# Side-chain swaps in an antibody Fv against a Bacillaceae IDEAL domain-containing protein

This site on an IDEAL domain-containing protein from Bacillaceae mixes aromatic and aliphatic side chains with polar groups, largely on strands. An antibody must cover the greasy surface while leaving the polar groups access to water or to hydrogen-bond partners.

Target sequence: MIGHYIAAESFEQPINCLCPGGGHSGLLSLQQGDIIEVLDNRKFTIARGWHYLIHINNHWFVYISEKDLEECSRKGQLLSPFDMDLEANYLQFKINEALDGGNESAFHLLTARLKELSGLKESLGNFVKYLPV

Starting Fv: VH: QVQLVQSGAELKKPGASVKLSCKASGYTFTSYYISWVKQATGQGLEWIGEINPGSGSTYYNEKFKGRATLTADKSTSTAYMELRSLRSEDSAVYFCAREDKGRGFGIWGTGTTVTVSS VL: DIQMTQSPSSLSASVGDRVTITCKASDHVDMVLAWYQQKPGQAPRLLISGASRLQTGVPSRFSGSGTGKDYTLTISSLQPEDFATYYCQQLMLYTVTFGGGTKVEIK

The two are predicted to dock like this:
């Protein structure tokens, strides 16, 4: 889980405090293109298990449960560089399939998605390349 | 050298507004958030809010929301805080500070004293 | 919001004493826990970030420790220039909160 991810879409994620006995909950609001660094800081709670510390756009820190982070990744809401490479390869295969079958509407939809994904990948690459020391 | 230079002392009457400035130098102004902190005489530190000078995006402490307005001018590398409807309780030193990527405030201005008296 | 409870509010000590200041957070603040020193008429000075990371130019007699919610600033051998007020701070999502401060005075 440790590493950089990009929000592929805008979404809201419920978060909970790590205090004993439950407590305060909050709402993490992410926009498409927001960049998340999952850090090597972990905390365990009896109620919700392991939590990772995340750093959002080199600004706010927050703990998010491992389960919630995995679910955001499974839903495609957060994409790693590897996830984006896999999706790009899949999209290219589907684009070629649409061309071979003469499916103009599928071709346009798939190429629009690939262009969007390429923009996200470029944004994440620039962020990591130019991180301040 | 990295510096935050703040505007001079202000004397105001209740009900007035004040706009404080914080000029940054020695670093890329748009790459770091600027926070504002209040300290009344003999009191602790109280966060007012912050601004991203690149985007203009702001976050405010609820206690100051509606009365404080944070702005930034990229062309002059200057952050501003306006505080409206001044009261005697607003008499304080006001600091600007550069946020160190969410890890603390590494660079502070010298503070601006605001005195509100009838 | 994360509340920061700092203790003691003041203490008296002599040059050479070991001074311990504590800060209790209402939630986990490890990476975003900072310590500041402030002398009268001056802006605060960042001493420690990330609970234990000493800032450049800060004397090694200052150290930070703690995990989870309980944090300590220690001055191993108090010097004349260390008589000041000390604050802890957290910067967790959407809020910044300072502790109430600890004034360290000469005995």
């Amino acid at each position: 889980m440790i590493g950089h991810y990009i929000a592929a879409e805008s979404f809201e994620q419920p978060i909970n405090c790590l205090c004993p006995g439950g407590g305060h909950s909050g709402l993490l609001s992410l926009q498409q293109g927001d960049i998340i660094e999952v850090l090597d800081n972990r905390k365990f709670t009896i109620a919700r298990g392991w939590h990772y510390l995340i750093h959002i756009n080199n600004h706010w820190f927050v703990y998010i449960s491992e389960k919630d982070l995995e679910e955001c990744s499974r839903k495609g809401q957060l994409l790693s560089p590897f996830d984006m490479d896999l999706e790009a390869n899949y999209l290219q295969f589907k684009i070629n399939e649409a061309l071979d079958g003469g499916n103009e509407s599928a071709f346009h939809l798939l190429t629009a998605r690939l262009k969007e994904l390429s923009g996200l990948k470029e944004s994440l690459g620039n962020f990591v390349k130019y991180l301040p020391v | 050298q990295v510096q935050l230079v703040q505007s001079g002392a202000e004397l105001k009457k209740p009900g007035a507004s004040v706009k404080l400035s914080c000029k940054a130098s020695g670093y890329t102004f748009t790459s770091y958030y600027i926070s504002w902190v209040k300290q009344a005489t003999g009191q602790g530190l109280e966060w007012i809010g912050e601004i991203n000078p690149g985007s203009g995006s702001t976050y405010y402490n609820e206690k100051f929301k509606g009365r404080a307005t944070l702005t930034a001018d990229k062309s002059t590398s200057t952050a501003y805080m306006e505080l409206r409807s001044l009261r005697s309780e607003d008499s304080a030193v006001y600091f600007c500070a550069r946020e160190d990527k969410g890890r603390g405030f590494g660079i502070w201005g010298t503070g601006t004293t605001v005195t509100v008296s009838s | 919001d994360i509340q920061m409870t700092q203790s003691p509010s003041s203490l008296s000590a002599s040059v050479g004493d070991r001074v311990t200041i504590t800060c209790k957070a209402s939630d986990h603040v490890d990476m975003v826990l900072a310590w500041y020193q402030q002398k009268p008429g001056q802006a605060p000075r960042l001493l420690i970030s990330g609970a234990s990371r000493l800032q450049t130019g800060v004397p090694s007699r200052f150290s930070g420790s703690g995990t989870g919610k309980d944090y300590t600033l220690t001055i191993s051998s108090l010097q004349p220039e260390d008589f000041a007020t000390y604050y802890c701070q957290q910067l967790m999502l959407y809020t910044v909160t300072f502790g109430g401060g600890t004034k360290v005075e000469i005995k």

All structures and binding outcomes here come from a predictive model, and none is measured. Numbering is sequential along each chain. Binder residues are marked heavy or light, and all others belong to the target.

## Heavy E99R

Heavy Glu99, in CDR-H3, hydrogen-bonds to target His59. With arginine there, predicted binding is weaker, and the start remains the running best. The model cannot place this variant reliably, but a longer, oppositely charged side chain may suit the histidine poorly.

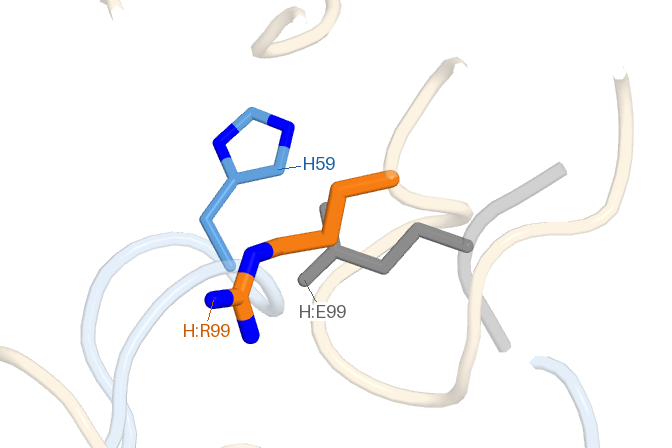
Heavy E99R beside target His59, with the old side chain gray, the new one orange and the target blue. Throughout, dashed lines are the polar contacts of just the one model drawn; a bond that most other predictions lack is treated as absent in the text.

## Heavy Y33H

Heavy Tyr33, in CDR-H1, rests against target His59. Histidine is predicted to weaken binding and is not kept. No dependable structure emerges, although the smaller, more polar ring plausibly covers this spot less well.

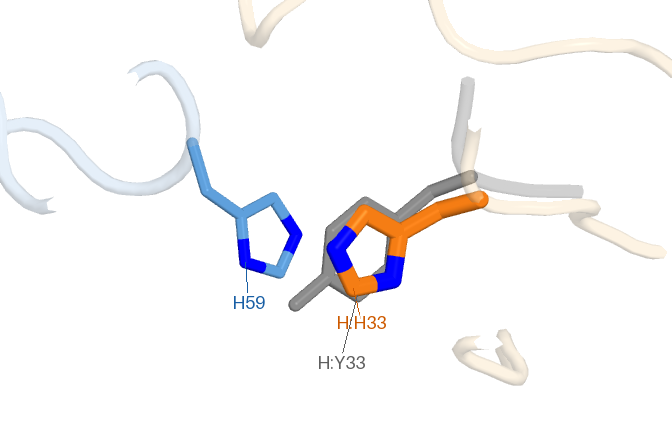
Heavy Y33H beside target His59.

## Heavy K101G and light L91H

Heavy Lys101, in CDR-H3, touches target Asn58 and Pro132, and its backbone hydrogen-bonds to His55. Light Leu91, in CDR-L3, only grazes Trp60. Predicted binding is improved by the paired swaps, and both carry forward.

Glycine keeps the backbone bond, light His91 meets His59 and Trp60, and heavy Tyr32 picks up Pro132. The lysine side chain appears dispensable, but neither swap can be credited alone.

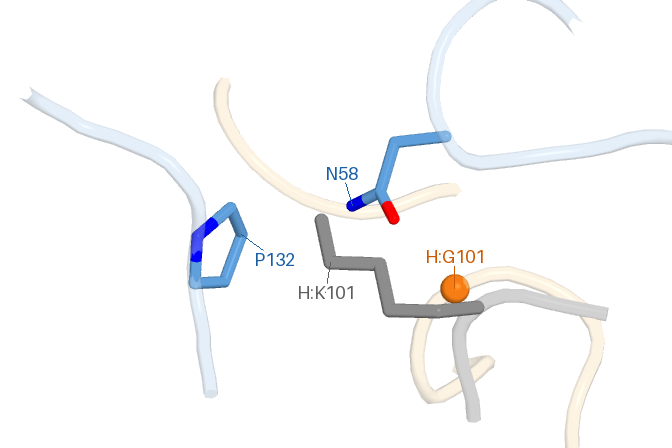
Heavy K101G with target Asn58 and Pro132.

## Light L93G

Light Leu93, in CDR-L3, contacts target Leu28, Trp60 and Val62 and shares a backbone hydrogen bond with Phe61. The glycine variant is more likely to bind, by the model, and becomes the running best.

The backbone bond survives. Heavy Tyr33 reaches Trp60, heavy Glu50 trades packing for a hydrogen bond to that tryptophan, and light Asp27 forms a salt bridge with Lys43. Although some other contacts lapse, removing the side chain may let the surrounding loops settle more favorably.

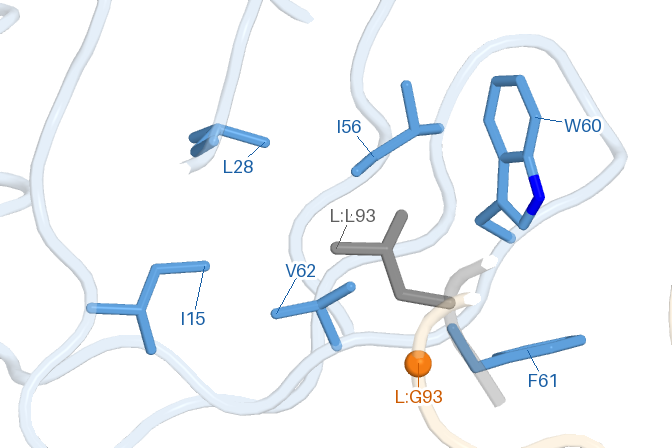
Light L93G with target Leu28, Trp60, Phe61 and Val62.

## Light H91N and light M92Y

Light His91 now only brushes target His59, Trp60 and Phe61, while light Met92 lies against Leu53, Phe61, Val62 and Tyr63. Together the swaps are predicted to be very harmful, and both are dropped. The model finds no convincing complex. A rigid tyrosine may not fit where flexible methionine does, though the asparagine could also be responsible.

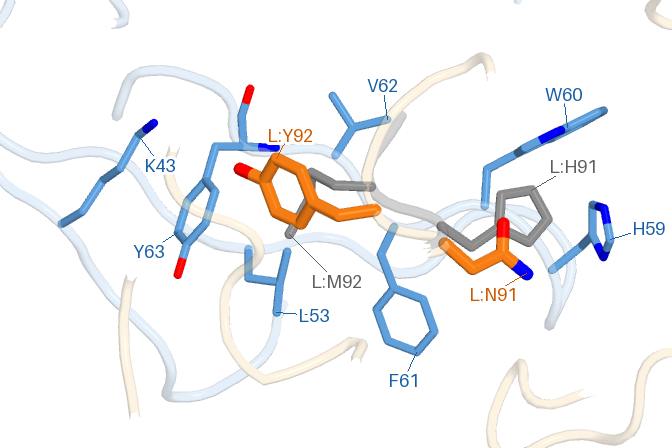
Light H91N and M92Y laid onto the earlier design's pose, near target Leu53, His59, Trp60, Phe61, Val62 and Tyr63.

## Heavy Y59F

Heavy Tyr59, in CDR-H2, leans on target Trp60. Removing its hydroxyl is predicted to strengthen binding, so phenylalanine joins the running best. The ring still meets Trp60, while light Asp27 gains Pro20 and light Met92 loses Val62. A less polar ring may be easier to bury beside the tryptophan.

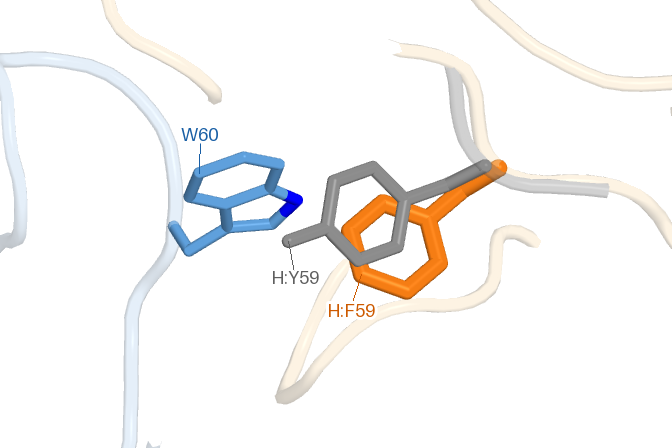
Heavy Y59F beside target Trp60.

## Heavy Y33M

Heavy Tyr33 at this stage touches both target His59 and Trp60. Methionine reduces predicted binding, and tyrosine stays. The new side chain reaches the same residues, and heavy Glu99 gains a hydrogen bond to His59 as heavy Glu50 loses its packing there. These contacts do not readily explain the decline; a broad, flat ring may simply match the target's rings better.

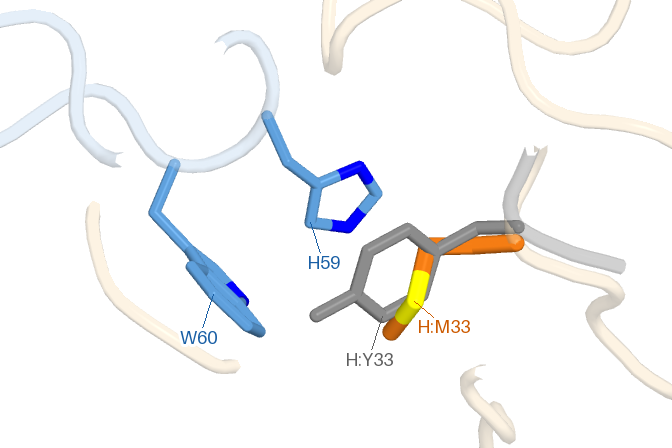
Heavy Y33M with target His59 and Trp60.

## Heavy E50M

Heavy Glu50, in CDR-H2, hydrogen-bonds to target His59 and Trp60. Predicted binding is far weaker with methionine, so glutamate is retained. The variant has no trustworthy modelled arrangement. Methionine is similar in size but lacks the carboxylate, which probably leaves the target's ring nitrogens without a good partner.

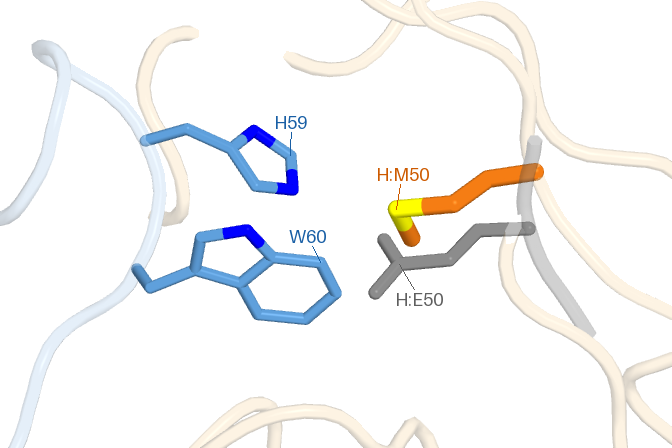
Heavy E50M with target His59 and Trp60.

## Light G93I and light Y94S

In CDR-L3, light Gly93 bonds to the backbone of target Phe61, and light Tyr94 sits against Trp60. This pair of swaps greatly reduces predicted binding and is discarded.

Isoleucine keeps the backbone bond and touches Trp60 and Val62, but serine scarcely reaches Trp60. That tryptophan also loses its contact with heavy Tyr33 and its hydrogen bond to heavy Glu50. Both appeared with the glycine, suggesting that restored bulk undoes the fit, though the missing ring may contribute.

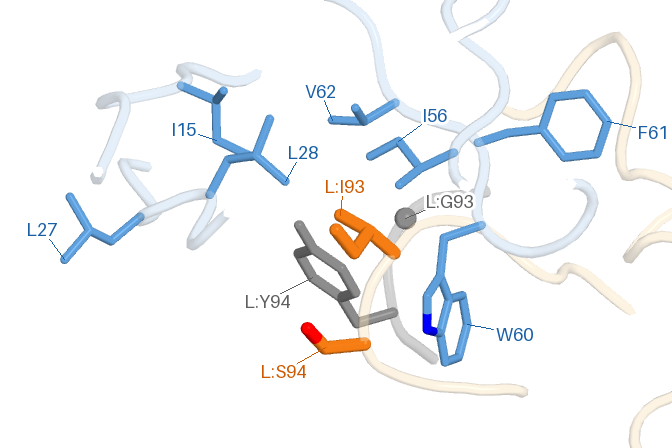
Light G93I and Y94S with target Trp60, Phe61 and Val62.

## Heavy E99D

In the running best, heavy Glu99 makes only glancing contact with target His59. Shortening it to aspartate is predicted to be harmful, and the swap is set aside. Aspartate does lie against His59, and the light chain gains contacts, but heavy Gly101 loses its bond to His55 and heavy Arg103 leaves Phe61. The shorter acid may pull CDR-H3 out of position.

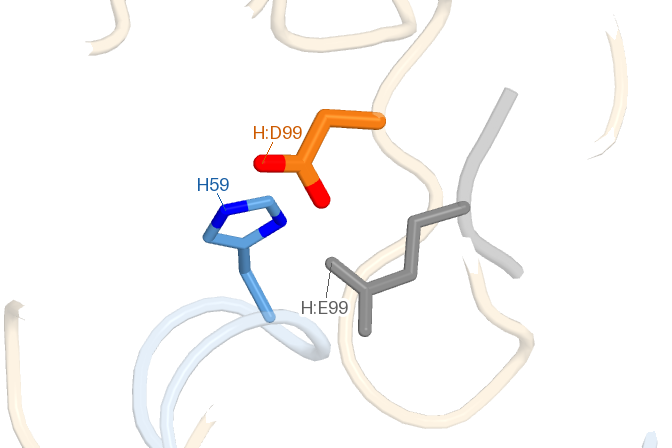
Heavy E99D beside target His59.

## Heavy R103A and light Y94S

Heavy Arg103, in CDR-H3, lies against target Phe61, and light Tyr94 against Trp60. With both trimmed, the variant is far less likely to bind, by the model, and the running best stands. No reliable placement results. Uncovering the neighboring target rings is a plausible cause, but the share of each swap is unknown.

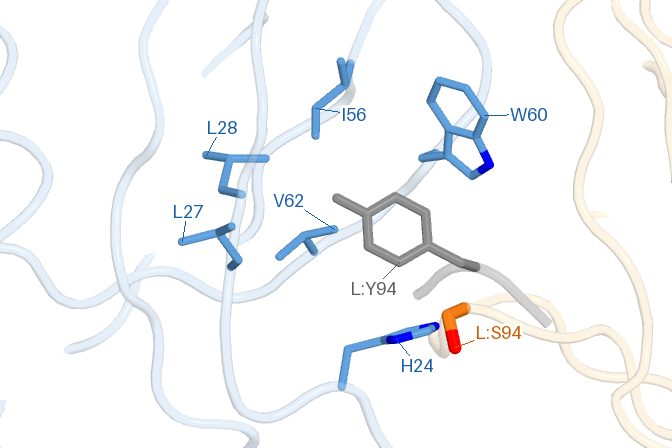
Light Y94S laid onto the earlier design's pose, near target His24, Trp60 and Val62.

## Light V32T

Light Val32, in CDR-L1, contacts target Phe61. Predicted binding is stronger with threonine, which is carried forward. The Phe61 contact persists, while heavy Glu99 gains packing with His59, light Asp30 with Tyr63 and light Met92 with Val62; light Asp27 leaves Pro20. Threonine keeps valine's branched shape, and its hydroxyl may encourage a small adjustment across the interface.

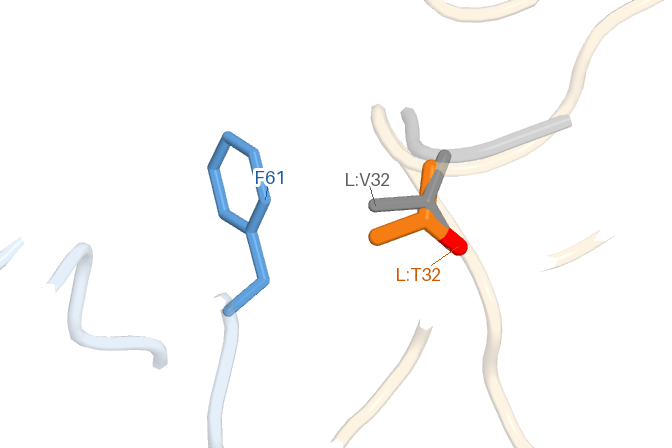
Light V32T beside target Phe61.

## Light Y94S

Light Tyr94 now touches target His24 and Ser25 as well as Trp60. Serine on its own is predicted to weaken binding and is not adopted. It hardly reaches Trp60, heavy Glu50 loses its hydrogen bond there, and heavy Glu99 slips from His59. The large ring apparently supports nearby contacts besides making its own.

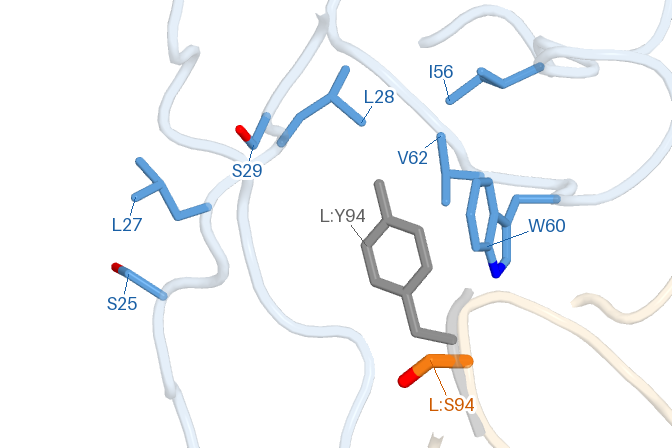
Light Y94S with target Ser25, Leu28, Trp60 and Val62.

## Light Y94F

This swap removes only the hydroxyl from light Tyr94, the neighbor of target His24, Ser25 and Trp60. Predicted binding is essentially unchanged, and the running best keeps tyrosine. Phenylalanine contacts Trp60 and Val62, while heavy Glu99 loses its packing with His59. Set beside the serine result, this suggests that the ring matters more than the hydroxyl.

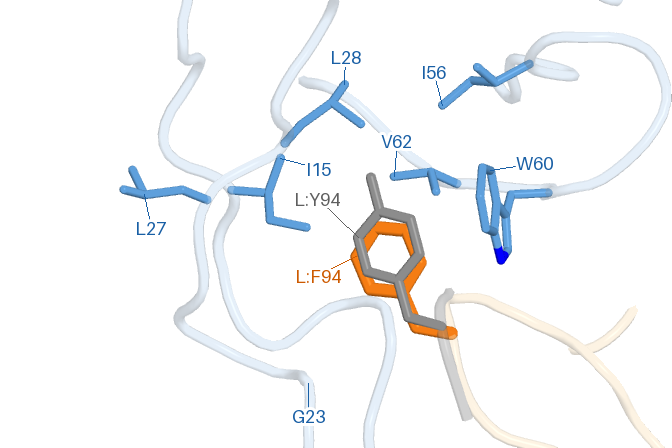
Light Y94F with target Leu28, Trp60 and Val62.

## The design with heavy Y59F and K101G and light V32T, L91H and L93G

The best design overall carries these five swaps. Its predicted binding is far stronger than that of the start, and its interface is modelled with moderate confidence.

Final Fv: VH: QVQLVQSGAELKKPGASVKLSCKASGYTFTSYYISWVKQATGQGLEWIGEINPGSGSTFYNEKFKGRATLTADKSTSTAYMELRSLRSEDSAVYFCAREDGGRGFGIWGTGTTVTVSS VL: DIQMTQSPSSLSASVGDRVTITCKASDHVDMTLAWYQQKPGQAPRLLISGASRLQTGVPSRFSGSGTGKDYTLTISSLQPEDFATYYCQQHMGYTVTFGGGTKVEIK

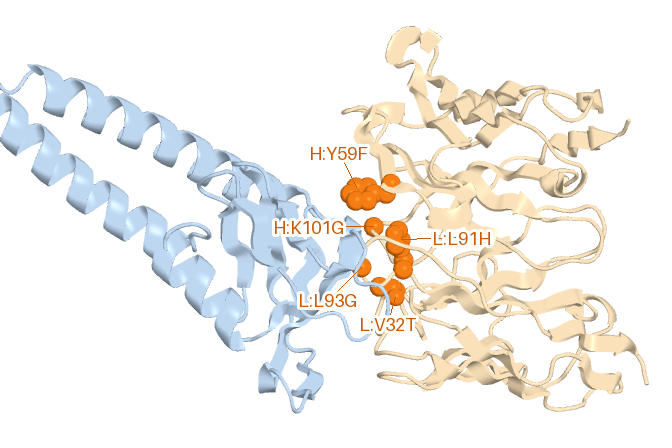
The final complex, with the target pale blue, the binder pale orange and side chains that differ from the start as orange spheres.

The predictions favor a binder built around the target strand from His59 to Tyr63. At His59 and Trp60, they favor a hydrogen-bonding glutamate at heavy 50, tyrosine at heavy 33, phenylalanine at heavy 59, glutamate at heavy 99 and an aromatic ring at light 94. At Phe61, they favor threonine at light 32 and glycine at light 93, which bonds through its backbone. Light Met92 and heavy Arg103 also cover Phe61, and heavy Gly101 bonds to His55, but these choices, like light His91, are tested only in paired swaps.

By the same predictions, a design should avoid removing the carboxylate at heavy 50, shortening or reversing the acid at heavy 99, and giving up the large rings at heavy 33 and light 94. Bulk at light 93 also looks unfavorable, even though it adds direct contacts.